# Fitting an antibody to a divalent cation tolerance protein

The target is a divalent cation tolerance protein from Streptomycetaceae: MSDEARILTVLTTTDDEAKARELAAGAIRQRVAACAQISAPVTSVYRWEGEVQSDPEWQVLFKTGEARYDDLEAYIRQAHDYDVPEIIATRVVRGGADYLAWVVEETSAPGT

The starting antibody Fv is: VH: EVQLVESGGGLVQPGGSLRLSCAASGFTFSDYAMHWVRQAPGKGLEWVAATSVEFDRTTYADSVKGRFTISADTSKNTAYLQMNSLRAEDTAVYYCARSFNFTLPNFDYWGQGTLVTVSS VL: DIQMTQSPSSLSASVGDRVTITCRASQSVRKAVAWYQQKPGKAPKLLIYSSTTLQSGVPSRFSGSRSGTDFTLTISSLQPEDFATYYCQQYRDGVTFGQGTKVEIK

Every structure and binding change here is a computational prediction, not an observation. Numbering runs sequentially along each chain. Antibody residues are marked VH or VL; unmarked residues are the target's.

At the start, VH lies along the target helix carrying Glu22 and Arg29. VL meets helical Gln78 and the acidic loop residues Asp15, Asp81 and Asp83.

## Step 1

Is the target predicted to be bound less tightly after VH p.Phe102Asn and p.Leu104Arg?

Result: Yes, far less tightly. In this CDR-H3 pair, VH Phe102 hydrogen-bonds to Glu22 through its backbone, and VH Leu104 rests against Lys19 and Asp81. The variant has no reliable pose; arginine beside Lys19 may be repelled.

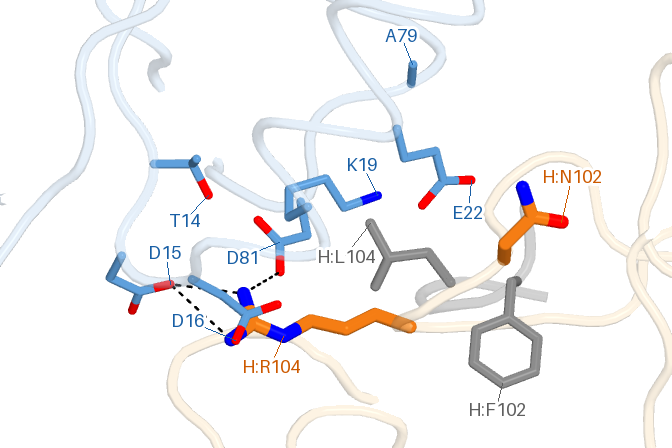
VH p.Phe102Asn and p.Leu104Arg near Lys19, Glu22 and Asp81, with old side chains gray, new ones orange and target residues blue. Only one of the repeated predictions is pictured each time, with dashes for its possible hydrogen bonds; the description keeps to bonds found in a majority of the models.

## Step 2

Is the predicted effect of VH p.Arg57Phe and p.Phe100Leu on affinity positive, negative or null?

Result: Strongly negative. VH Arg57 in CDR-H2 only grazes Ala18, whereas VH Phe100 in CDR-H3 covers Gly26 and Gln30. The variant cannot be placed confidently, perhaps for want of that flat ring.

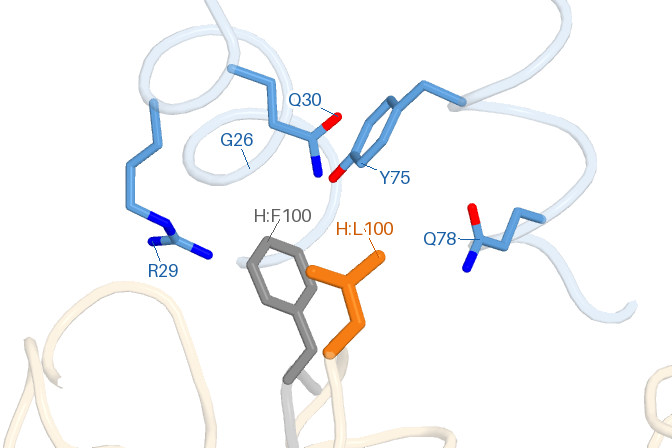
VH p.Phe100Leu near Gly26 and Gln30.

## Step 3

Would VL p.Arg30Met with p.Lys31Leu be preferred over the current lead?

Result: No, the lead is predicted to bind better. In CDR-L1, VL Arg30 forms salt bridges with Asp15 and Asp81, and VL Lys31 hydrogen-bonds to Arg77's backbone. Greasy replacements can do neither, and the pose becomes uncertain.

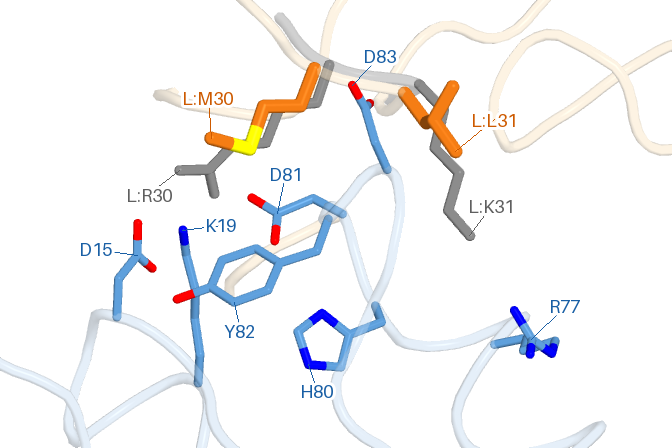
VL p.Arg30Met and p.Lys31Leu near Asp15, Arg77 and Asp81.

## Step 4

Would a variant with VH p.Thr103Val and VL p.Arg92Gln lose its grip?

Result: Yes, its predicted grip loosens greatly. VH Thr103 hydrogen-bonds to Glu22 through both backbone and hydroxyl; valine lacks the hydroxyl. Removing the CDR-L3 charge of VL Arg92 near Lys19 might ease repulsion, yet no dependable pose emerges.

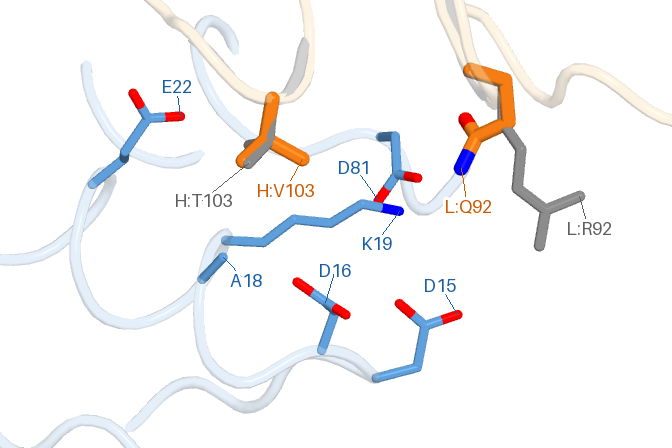
VH p.Thr103Val and VL p.Arg92Gln, overlaid on the earlier pose, near Lys19 and Glu22.

## Step 5

Are VH p.Phe55Met and p.Asn101His a help, a hindrance or neither?

Result: A help to predicted binding, and this becomes the current lead. Flexible VH Met55 keeps phenylalanine's contacts with Arg21 and Glu22 and adds Ala18. Where asparagine only brushed Glu22 and Ala79, VH His101 presses against both and hydrogen-bonds to Tyr75 and Glu22's backbone. Either edit could contribute.

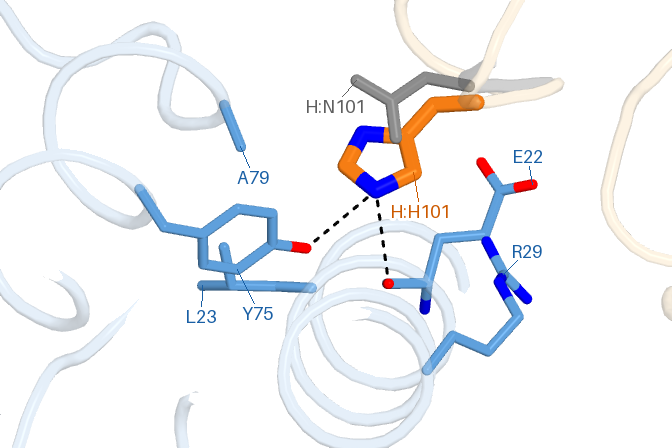
VH p.Asn101His near Glu22, Tyr75 and Ala79.

## Step 6

Is looser binding expected after VH p.Phe100Asp and VL p.Ser50Tyr?

Result: Yes, much looser. VH Phe100 now spans Gly26, Arg29, Gln30 and Tyr75, while VL Ser50 in CDR-L2 hydrogen-bonds to Gln78's backbone. Aspartate offers little surface and tyrosine may crowd, though no credible pose confirms either explanation.

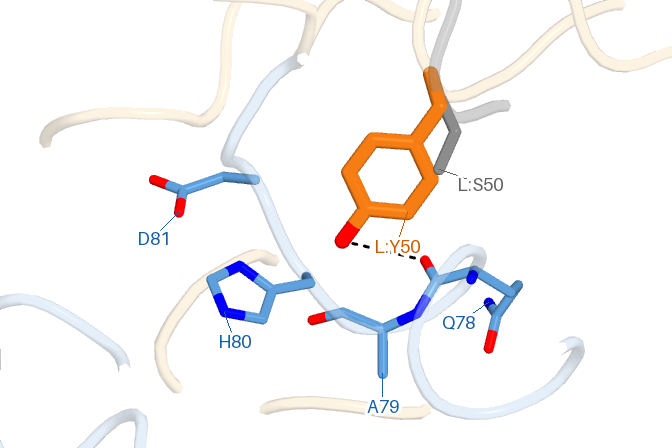
VL p.Ser50Tyr near Gln78 and Ala79.

## Step 7

What is the computed effect of VH p.Thr103Asn and VL p.Tyr49Leu on affinity?

Result: Strongly negative. VH Thr103 fits against Ala18 and Glu22; framework VL Tyr49 touches and hydrogen-bonds to Gln78. The variant's placement is unresolved. Asparagine is polar but may miss threonine's geometry.

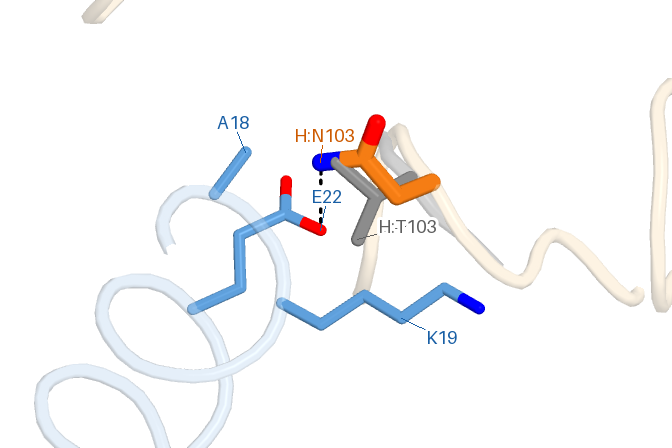
VH p.Thr103Asn near Ala18, Lys19 and Glu22.

## Step 8

Would VH p.Asp31Trp with VL p.Arg30Asn be favored over the current lead?

Result: No, the lead binds better in the model. VH Trp31 in CDR-H1 still leans on Arg29 but loses aspartate's backbone hydrogen bond. VL Asn30 merely skims Asp81 and Asp83, and losing both salt bridges is the likelier cost. Elsewhere, VL Arg92 reaches Asp81 and VH Phe100 leaves Arg29.

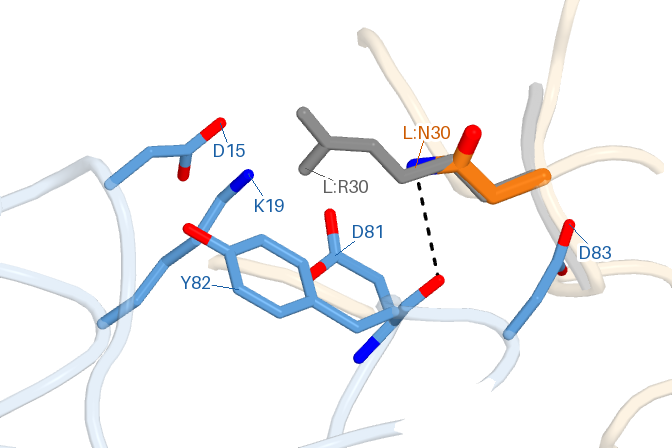
VL p.Arg30Asn near Asp15, Asp81 and Asp83.

## Step 9

Would VH p.Leu104Phe and VL p.Tyr49Trp loosen the antibody's hold?

Result: Yes, the predicted hold weakens sharply. Larger side chains replace VH Leu104, against Lys19 and Asp81, and VL Tyr49, against Gln78. Crowding is plausible, but there is no trustworthy pose to inspect.

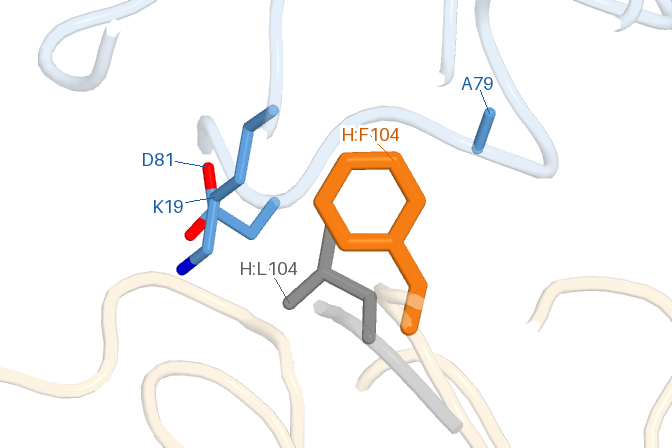
VH p.Leu104Phe near Lys19 and Asp81.

## Step 10

What is your verdict on VH p.Phe100Leu and p.His101Gly: help, hindrance or neither?

Result: A hindrance to modelled binding. VH Leu100 only grazes the surface that phenylalanine covered, and VH Gly101 loses both of histidine's hydrogen bonds. VL Ser50 also releases Gln78's backbone, suggesting that shrinking this pair unsettles its surroundings.

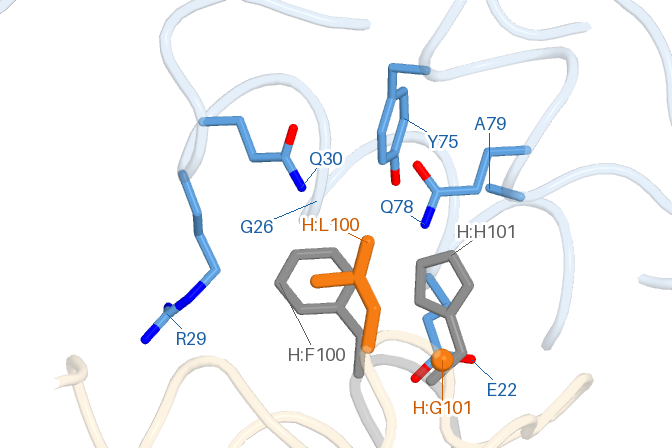
VH p.Phe100Leu and p.His101Gly near Glu22, Gln30 and Tyr75.

## Step 11

Will the target be held less tightly after VH p.Asp31Trp and VL p.Tyr49Ile?

Result: No, more tightly by prediction, and both edits join the current lead. VH Trp31 stays against Arg29 and VL Ile49 against Gln78, each losing a hydrogen bond. VH Met55 leaves Arg21 and VH Phe100 leaves Arg29, but VH Arg57 escapes the like charge of Arg21. Tryptophan can stack well on arginine, yet the contacts do not clearly explain the gain.

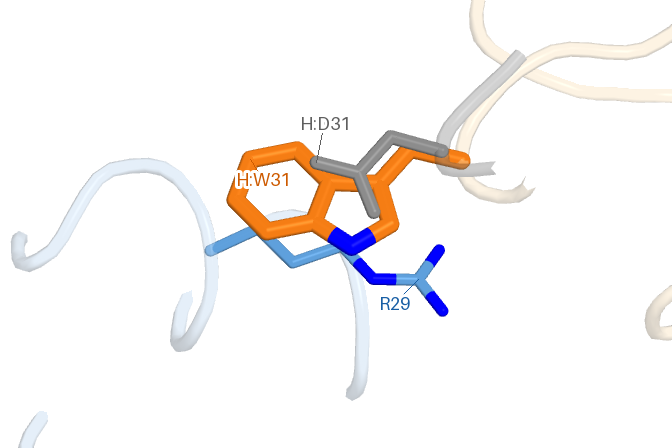
VH p.Asp31Trp beside Arg29.

## Step 12

Do VL p.Arg30Tyr and p.Ile49Gln have a positive, negative or null effect on predicted affinity?

Result: Strongly negative. Tyrosine cannot reproduce the salt bridges of VL Arg30, and glutamine replaces a nonpolar contact with Gln78. With the pose uncertain, their separate costs are unknown.

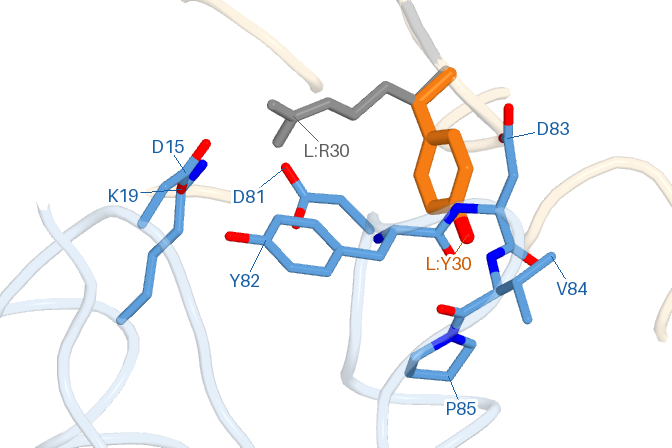
VL p.Arg30Tyr, overlaid on the earlier pose, near Asp15, Asp81 and Tyr82.

## Step 13

Would VH p.Phe102Ser with VL p.Ala32Val be chosen over the current lead?

Result: Yes, it is predicted to bind better and becomes the lead. VH Ser102 keeps the backbone bond to Glu22 and adds one from its hydroxyl. VL Val32 reaches Asp81, where alanine had no steady contact. VH Met55 regains Arg21, VH His101 settles against Tyr75, and VL Lys31 bonds to His80's backbone. The credit belongs to the pair.

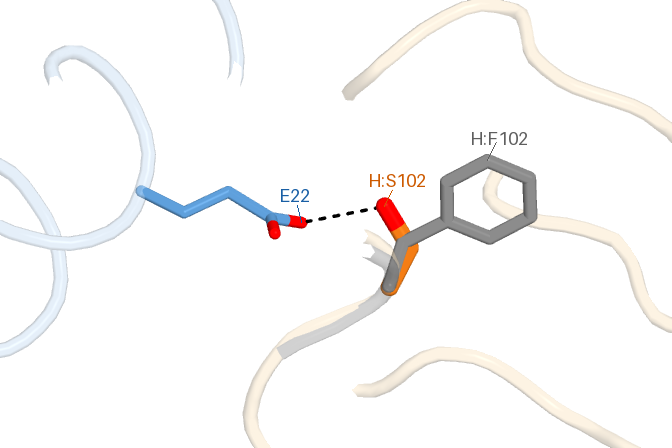
VH p.Phe102Ser beside Glu22.

## Step 14

If VH p.Leu104Gly and VL p.Arg30Lys were made, would the grip slacken?

Result: Yes, greatly, the model predicts. Glycine removes the side chain contacting Lys19 and Asp81. Lysine keeps the charge but may bridge Asp15 and Asp81 less well than arginine's forked tip. No convincing pose remains.

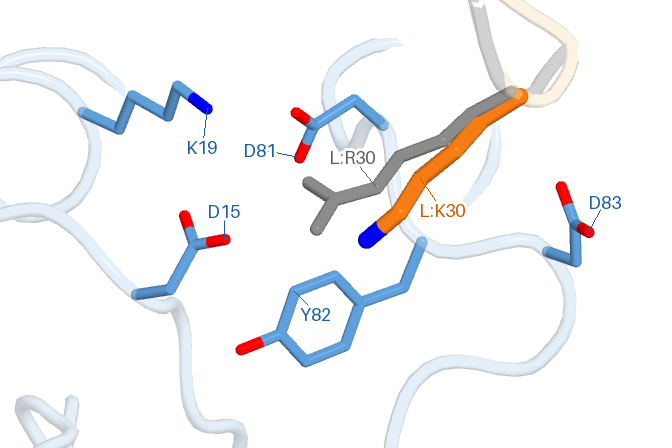
VL p.Arg30Lys, overlaid on the earlier pose, near Asp15 and Asp81.

## Step 15

Do VH p.Thr103Ala and p.Leu104Glu help, hinder or do neither?

Result: They hinder predicted binding severely. VH Thr103, now against Ala18 and Lys19, loses the hydroxyl that bonds to Glu22. Glutamate in place of VH Leu104 could attract Lys19 but repel Asp81. The variant finds no secure placement.

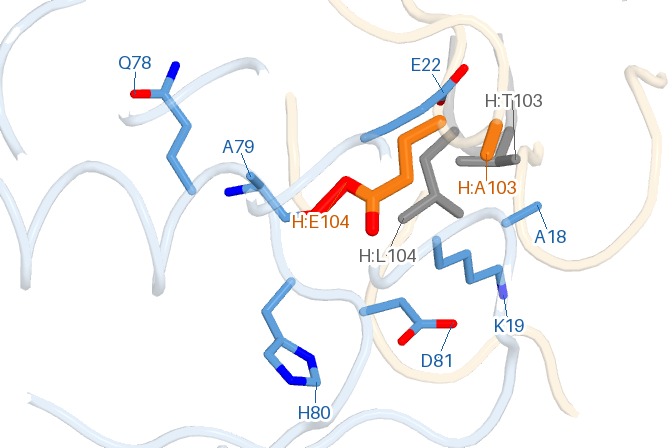
VH p.Thr103Ala and p.Leu104Glu near Lys19, Glu22 and Asp81.

## Step 16

Is binding expected to weaken after VL p.Arg30Tyr and p.Val32Ile?

Result: Yes, by a wide margin. Tyrosine again removes the charge facing Asp15 and Asp81, while isoleucine adds bulk where VL Val32 meets Asp81. The pose is too doubtful to separate these effects.

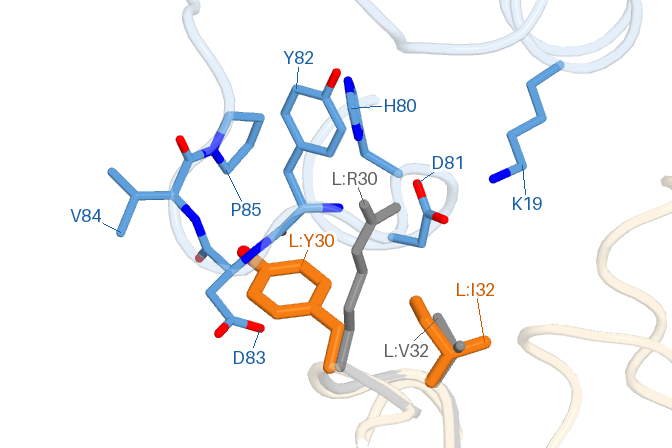
VL p.Arg30Tyr and p.Val32Ile, overlaid on the earlier pose, near Asp81 and Tyr82.

## What the target wants

The best design comes from step 13: VH: EVQLVESGGGLVQPGGSLRLSCAASGFTFSWYAMHWVRQAPGKGLEWVAATSVEMDRTTYADSVKGRFTISADTSKNTAYLQMNSLRAEDTAVYYCARSFHSTLPNFDYWGQGTLVTVSS VL: DIQMTQSPSSLSASVGDRVTITCRASQSVRKVVAWYQQKPGKAPKLLIISSTTLQSGVPSRFSGSRSGTDFTLTISSLQPEDFATYYCQQYRDGVTFGQGTKVEIK

It carries VH p.Asp31Trp, p.Phe55Met, p.Asn101His and p.Phe102Ser, with VL p.Ala32Val and p.Tyr49Ile. Its interface is confidently modelled, and it is predicted to bind far better than the start.

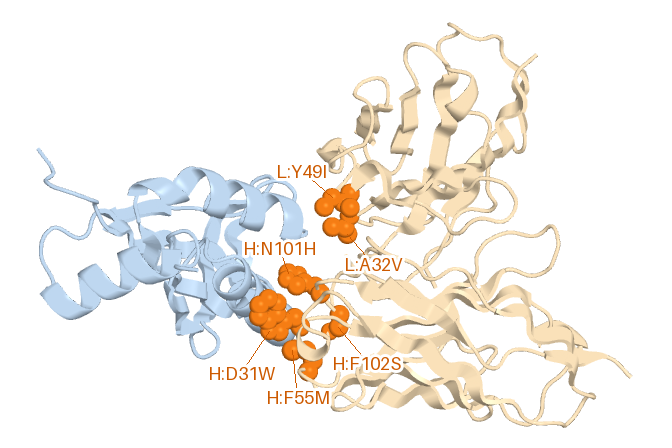
The final complex, with the target pale blue, the binder pale orange and changed side chains as orange spheres.

Because edits come in pairs, individual preferences are inferences. Around Glu22, the predictions favor hydrogen-bond donors: VH His101, Ser102 and Thr103. They favor flanking these with aromatic VH Phe100 over Gly26 and Gln30, and medium-sized, nonpolar VH Leu104 against Lys19 and Asp81. VH Met55 adds flexible packing, while VH Trp31 and the unedited VH Glu54 meet Arg29 with a ring and a negative charge.

At the acidic loops, the predictions favor positive side chains, particularly VL Arg30, alongside VL Lys31 and the unedited VL Arg66, which pairs with Asp83. Compact VL Val32 suits Asp81, while VL Ile49 and small, polar VL Ser50 suit Gln78.

They argue against removing the ring of VH Phe100, replacing VH Thr103 or VL Arg30, and making VH Leu104 charged, bulkier or much smaller.